# Substitutions in a minibinder against an Isoptericola transglutaminase superfamily protein

The target is a transglutaminase superfamily protein, or possibly one domain of it, from an unclassified Isoptericola.

Target sequence: MSPRRQVGGLLRAARSGLVYLVAETGLRTVGLRRTAAVLGLRLGGAPGTTPRAAFDTARLTAGELRRLRIDRRVLRLRWVNGTCLRTALVLGHSLRSRDPQIVLGVRRDDGGHIRAHAWLRIDGTDLDPEGAAWLYREFEQAQTTGGSA

Starting binder, 93 residues: SKKNISKKLIKIMKKFAKKFAKEFAKVLENIDDDFEDIFNKSPDFKKIFKDFDKETKGEGEEVDFVVQYYDGTLTVYFKTKNGSLKFTFKLPD

Predicted structure:
């Protein structure tokens, strides 16, 4: 590995670590909405908000994919609190030019335990490294207040 | 569809969704660590879930739910053997 590649890798990892520290500090001090805004994300909600499919990562550039890979490596470090919220914030910051939104979901699993999760929504599709967002998707048979028969 | 869900069950669902939305609004600004723990360990959320389970069991019903929160809006989706229903709440900023 050349010295230039080693320095580039370290700088990208340091940037991911800094974004994580902003996310961690923000969540502890000013809450999710303001932290997301500082990092360039919105808390959910876009026109046509019926999420049905996983985000197609083929739409990402090679640079974006590399950034996300490094972000995920940093978030998996033993000393890093890589929860789903911190993961959504860090990855969302890396993809901020795509207007990502944070979605929060709560459900009950088959054992009766409450599960909660956070992920990204981009252009009405879900980006979730854990692959669990589909469990929290809107039921199509659910009625809206204005749409009930 | 809604037409197959009893009025008593709809009241139980609405009561749960309102209470959930109220408690969720209180904790939203303080989501910090594993926010799953908020729902499993908080006495207030535990009571909401316990009351819901007791009331639905009293009606002989199994009811699944999913909640989503985005952009100030909380939506609670319910599914039963007889149909589905949802309630939507705009939460304070």
């Amino acid at each position: 590995m050349s010295p230039r590649r080693q320095v580039g890798g370290l700088l990208r990892a340091a940037r991911s670590g800094l974004v994580y520290l902003v996310a961690e500090t923000g969540l502890r001090t000013v809450g999710l909405r303001r932290t997301a805004a500082v990092l360039g994300l919105r808390l959910g909600g876009a026109p046509g908000t019926t999420p049905r499919a996983a985000f197609d990562t083929a739409r990402l550039t090679a640079g974006e994919l590399r950034r996300l890979r490094i972000d995920r490596r940093v978030l998996r470090l033993r000393w890093v609190n890589g929860t789903c919220l911190r993961t959504a914030l860090v990855l969302g910051h890396s993809l901020r030019s795509r207007d990502p939104q944070i979605v929060l979901g709560v459900r009950r699993d088959d054992g009766g335990h409450i599960r909660a999760h956070a992920w990204l929504r981009i252009d009405g599709t879900d980006l979730d490294p854990e692959g669990a967002a589909w469990l929290y998707r809107e039921f199509e048979q659910a009625q809206t207040t204005g749409g009930s028969a | 569809s809604k037409k197959n869900i009893s009025k008593k069950l709809i009241k139980i669902m609405k009561k749960f969704a309102k209470k959930f939305a109220k408690e969720f609004a209180k904790v939203l600004e303080n989501i910090d660590d594993d926010f799953e723990d908020i729902f499993n360990k908080s006495p207030d959320f535990k009571k909401i879930f316990k009351d819901f389970d007791k009331e639905t069991k009293g009606e002989g019903e199994e009811v699944d739910f999913v909640v989503q929160y985005y952009d100030g809006t909380l939506t609670v989706y319910f599914k039963t053997k007889n149909g589905s229903l949802k309630f939507t709440f705009k939460l304070p900023d």

The site includes target strand residues Q101–R108 and H113–H117, a loop around G45, and helical patches around R28, L85 and F139. All structures and outcomes are computed, not measured: each effect comes from comparing how a model rates the predicted interfaces.

Each variant is made from the best design so far, and its substitutions carry forward only after a predicted gain.

## E36→A

What happens when this glutamate in the binder's second helix shrinks?

Result: The prediction is essentially unchanged. Alanine still touches target A116 but gives up a hydrogen bond to its backbone and a salt bridge with target R115, so both seem dispensable.

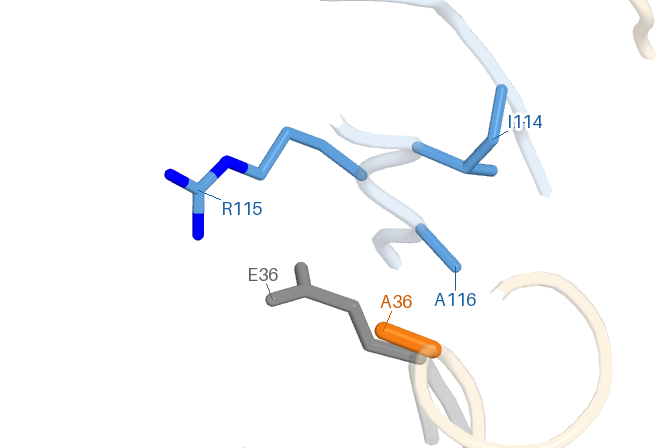
E36→A, with the old side chain gray, the new one orange, and target I114, R115 and A116 blue. In every panel, a dashed line is a polar contact in that particular model; the text follows the consensus of the predictions, so the two can differ.

## Y77→L

How does leucine compare with tyrosine on the binder's second strand?

Result: They come out about level. Leucine loses the hydrogen bond to target E138 but lies against F139 and E140, suggesting that nonpolar packing suffices.

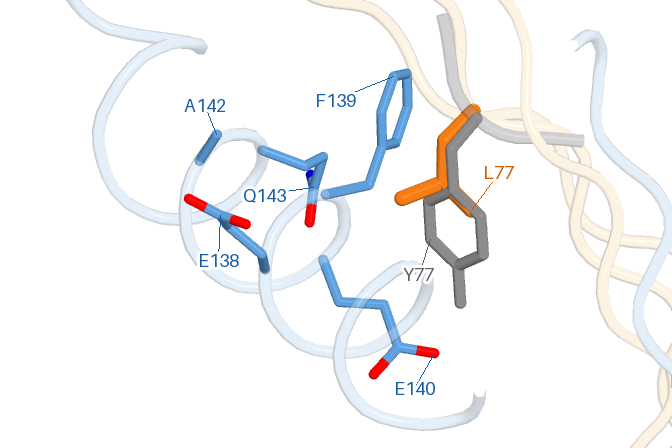
Y77→L beside target E138, F139 and E140.

## F24→E

What does a charge do at this position in the first helix?

Result: It brings a large predicted loss. Phenylalanine only grazes target L104, and glutamate only grazes target R33. However, binder F20 and F39 lose contacts with target V106 and A116 respectively, so F24 may support the core that positions them.

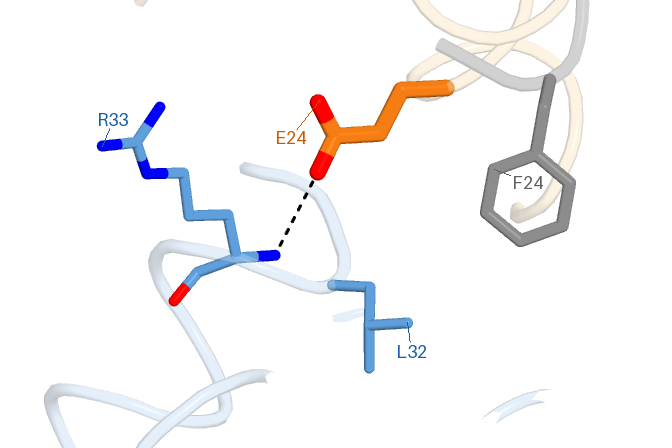
F24→E near target L32 and R33, with the old binder overlaid on the new pose.

## F49→L, F65→D and Y77→K

What follows from replacing three aromatic residues?

Result: A large predicted loss follows, and the binder cannot be placed reliably. The original rings meet target I114, R108 and E138/F139 respectively. Charges may suit these packing sites poorly, but no single substitution can be blamed.

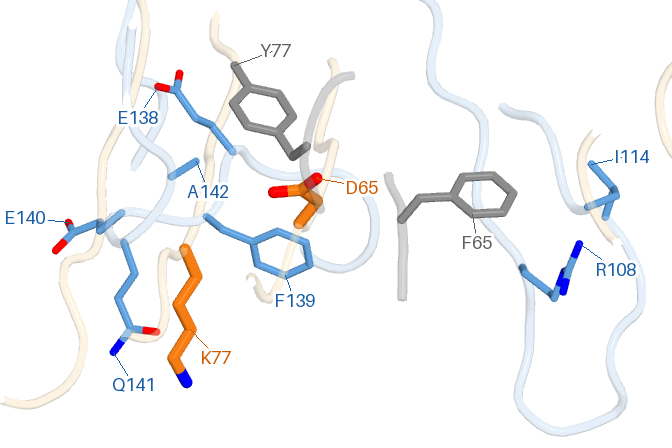
F65→D and Y77→K, overlaid on the earlier pose, near target R108, E138 and F139.

## F39→Y, V67→W and K86→D

How do two larger side chains and a charge reversal fare?

Result: The variant shows a predicted loss. Y39 loses contact with target A116, while W67 keeps its backbone bond to target V106. D86 gives up packing on target A142 and T144 and a backbone bond to Q143. Their separate costs are unknown.

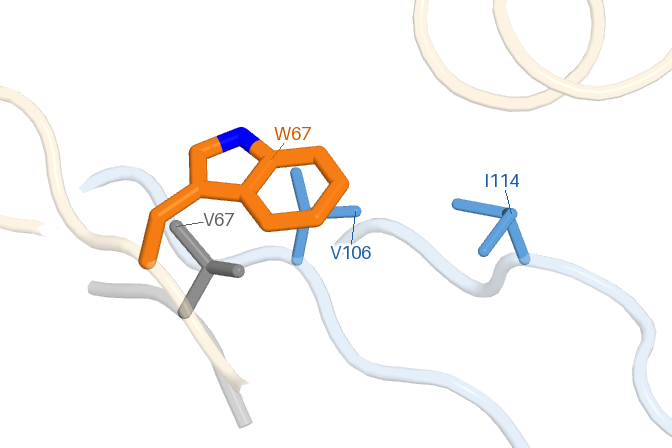
V67→W beside target V106 and I114.

## F65→W, Q68→I and Y69→F

What comes of these changes along the binder's first strand?

Result: A predicted gain makes this the best design so far. W65 leaves target R108 for V106, R107 and I114. I68 trades hydrogen bonds to target R121 and Y136 for packing against Y136 and E140. F69 keeps its backbone pairing with target L104 and also reaches L43. Broader nonpolar contact may explain the gain, and all three substitutions carry forward.

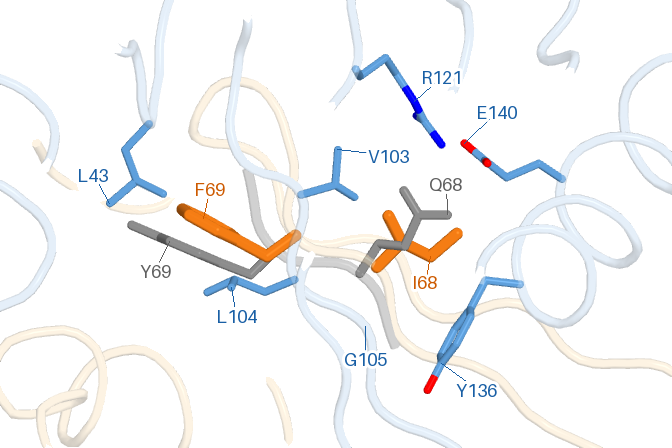
Q68→I and Y69→F among target L43, L104, R121, Y136 and E140.

## D53→N

Does the charge at this third-helix position matter?

Result: Removing it makes little predicted difference. The salt bridge to target R108 becomes a hydrogen bond, which apparently serves as well.

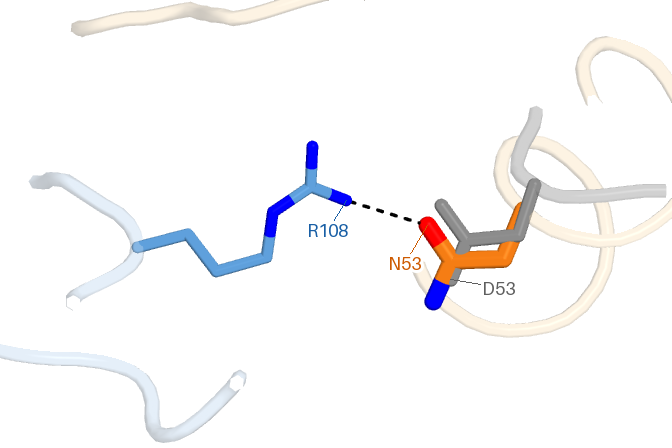
D53→N beside target R108.

## V66→Q, V67→P and D71→N

How does the design respond to changes in the first strand and following loop?

Result: The predicted loss is large, and the binder shifts. Q66 keeps target F139 but loses R107 and Y136, while N71 retains only a hydrogen bond to target A46. P67 loses the backbone bond to target V106. Proline lacks an amide hydrogen and suits strands poorly, making it a plausible but unproven cause.

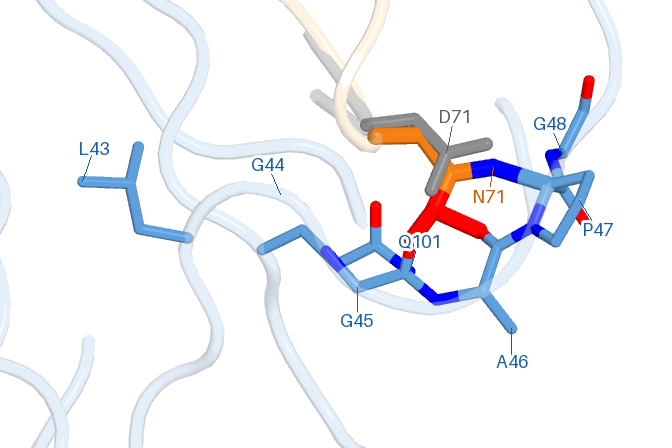
D71→N beside target L43–G48 and Q101.

## K86→R

What does exchanging one positive residue for another do on the third strand?

Result: The prediction holds steady. Lysine rests against target Q143 and arginine merely brushes it, so this packing seems to matter little.

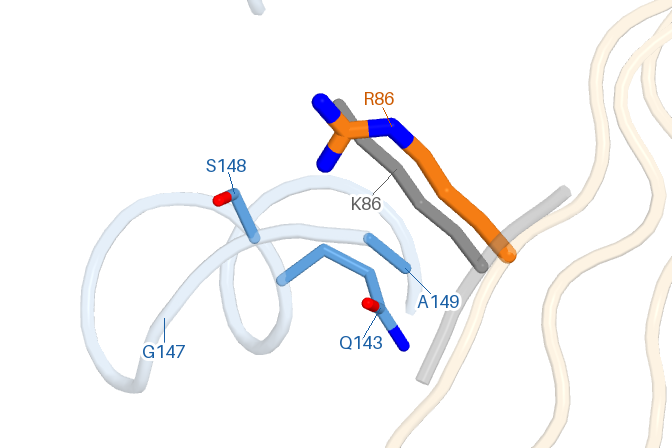
K86→R near target Q143 and G147–A149.

## F20→S

What happens when serine replaces this first-helix ring?

Result: This substitution alone causes a large predicted loss, leaving no dependable binding arrangement. F20 covers target V106. Small, polar serine probably cannot replace that hydrophobic contact and may also weaken the binder's core.

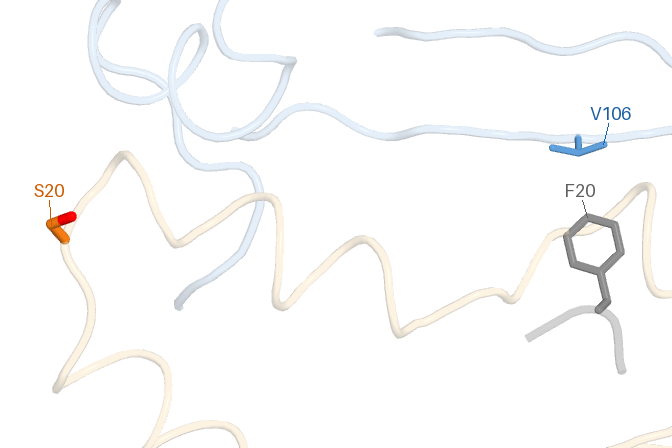
F20→S, overlaid on the earlier pose, near target V106.

## I31→W, S84→L and D93→Y

How do bulkier residues fare at three lightly engaged positions?

Result: No clear gain or loss is predicted. W31 now meets target L32 and L85, L84 meets target A142 and Q143, and Y93 meets target R33 and L43. Lost contacts from binder F69 and K79 may offset these additions.

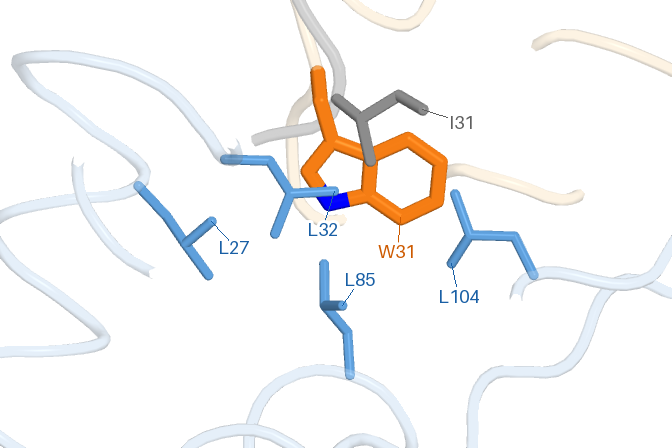
I31→W among target L27, L32, L85 and L104.

## D71→F, G72→W and Y77→N

What if a binder loop acquires two rings while the second strand gives one up?

Result: The outcome is a large predicted loss, with no trustworthy placement. Phenylalanine cannot reproduce D71's side-chain hydrogen bonds to the backbone of target G45 and A46. Tryptophan may strain the turn, and asparagine offers target F139 less nonpolar surface. Any of these could contribute.

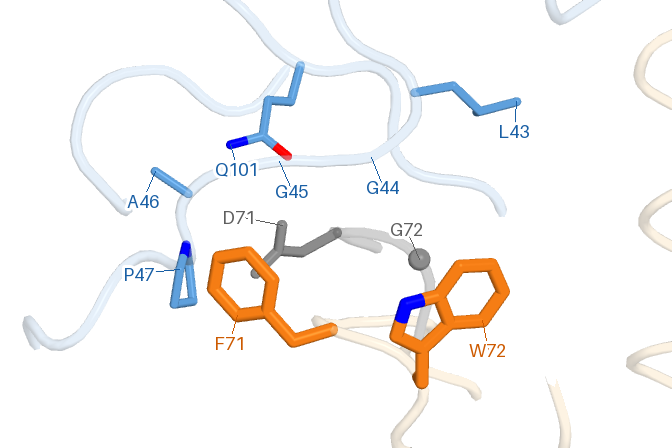
D71→F and G72→W, overlaid on the earlier pose, near target L43–P47 and Q101.

## S1→K, E29→A and D32→E

What is the effect of altering these polar residues?

Result: The predicted standing hardly moves. The original residues only skim the target, and their replacements make no lasting contact.

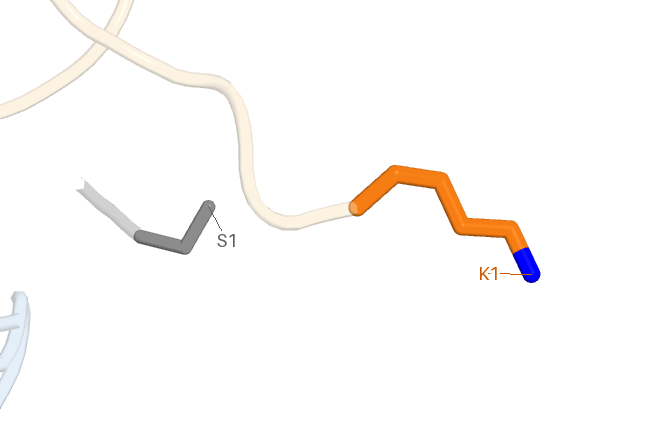
S1→K, with the old binder overlaid on the new pose and no target residue close enough to draw.

## V66→A

How does trimming this first-strand valine affect the design?

Result: It is roughly neutral in the prediction. Alanine loses target R107 but still reaches Y136 and F139, which may be enough.

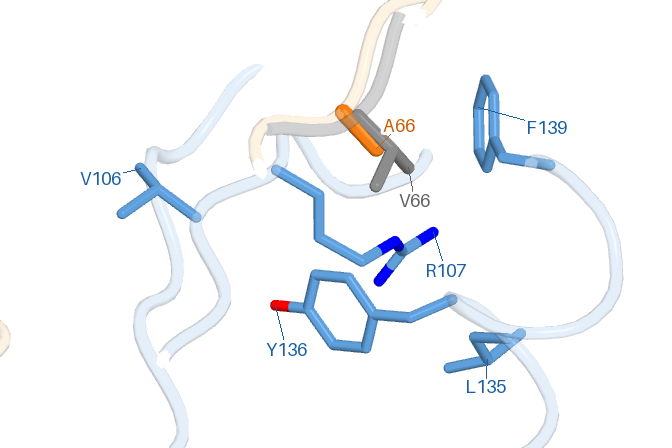
V66→A beside target R107, Y136 and F139.

## D71→G, S84→D and L85→R

What do a loop glycine and two third-strand charges produce?

Result: Together they produce a large predicted loss, and the binder's position becomes uncertain. Glycine removes the side chain that grips target G45–P47, while the charges may disturb the strand beside target Q143. These effects cannot be separated.

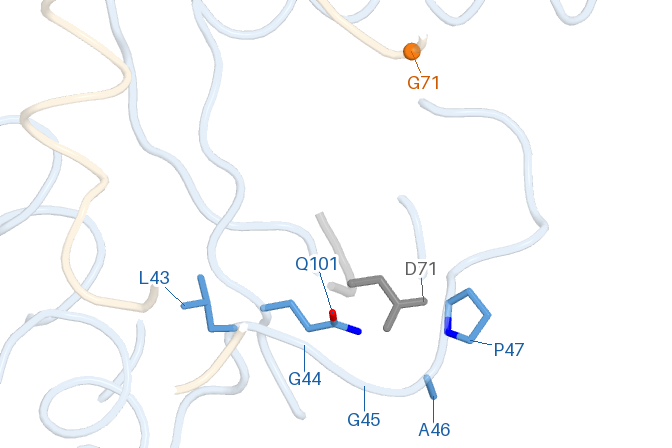
D71→G, overlaid on the earlier pose, near target L43–P47 and Q101.

## I31→P

What does proline do in the loop after the first helix?

Result: It yields a predicted gain and joins the best design so far. Isoleucine lightly touches several target leucines, whereas proline sits against target R28, T29 and V30. Binder F35 picks up target L85, and binder E36 moves from target R115 and A116 to C84. Since the variant containing W31 adds packing without a gain, proline may act by shaping the loop.

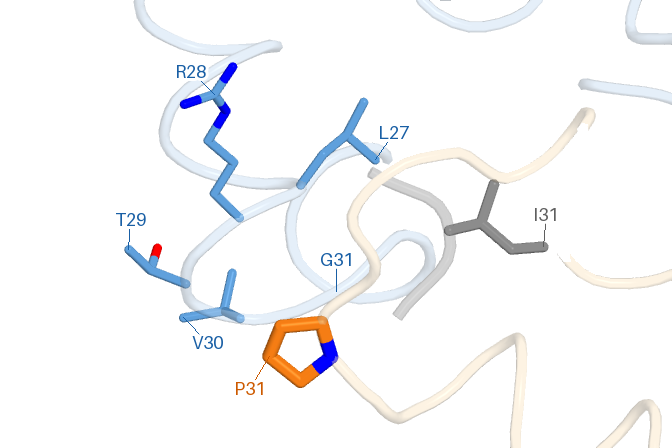
I31→P near target L27–G31, with the old binder overlaid on the new pose.

## W65→F

What happens when binder position 65 returns to phenylalanine?

Result: The prediction stays much the same. The smaller ring contacts target R108 instead of V106, R107 and I114. Either ring appears adequate, hinting that the earlier gain owes more to Q68→I, Y69→F or both.

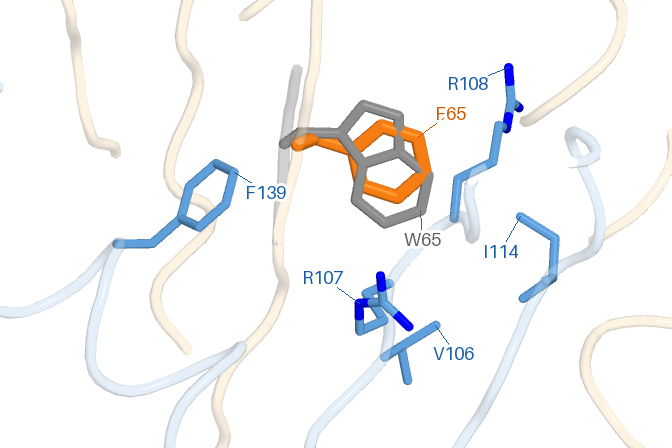
W65→F among target V106, R107, R108 and I114.

## What this target wants from a binder

The best design overall carries I31→P, F65→W, Q68→I and Y69→F, a large predicted gain over the start, with a confidently modelled interface.

Final sequence: SKKNISKKLIKIMKKFAKKFAKEFAKVLENPDDDFEDIFNKSPDFKKIFKDFDKETKGEGEEVDWVVIFYDGTLTVYFKTKNGSLKFTFKLPD

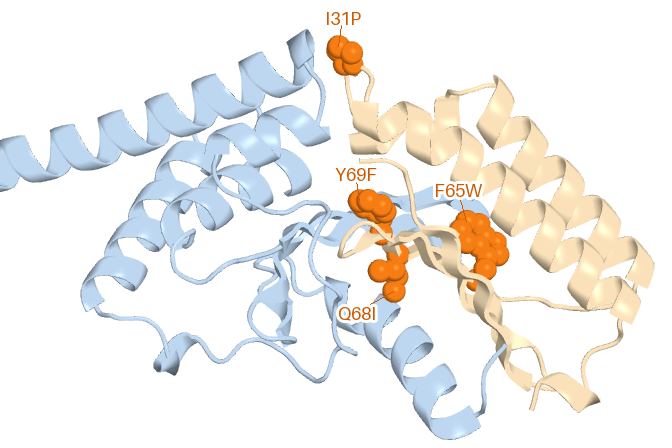
The final complex, with the target pale blue, the binder pale orange and the substituted side chains as orange spheres.

The predictions favor a binder strand whose positions 67 and 69 pair with the backbone of target V106 and L104, with an aromatic residue at 65 and nonpolar ones at 68 and 69. They favor binder F20 and F24 over the same target residues, the two positions where single substitutions cost most. Binder F35, F39 and F49 extend this hydrophobic face, though none is tested alone. Proline suits binder position 31, tyrosine or leucine suits 77, and aspartate at 71 appears to suit the target loop's backbone.

The predictions disfavor serine at binder position 20 and glutamate at 24. Combined variants also caution, less certainly, against proline at 67, charge at 65 or 77, and replacing D71 or G72. The salt bridges from binder positions 36 and 53 appear optional, and extra contact alone does not ensure a predicted gain.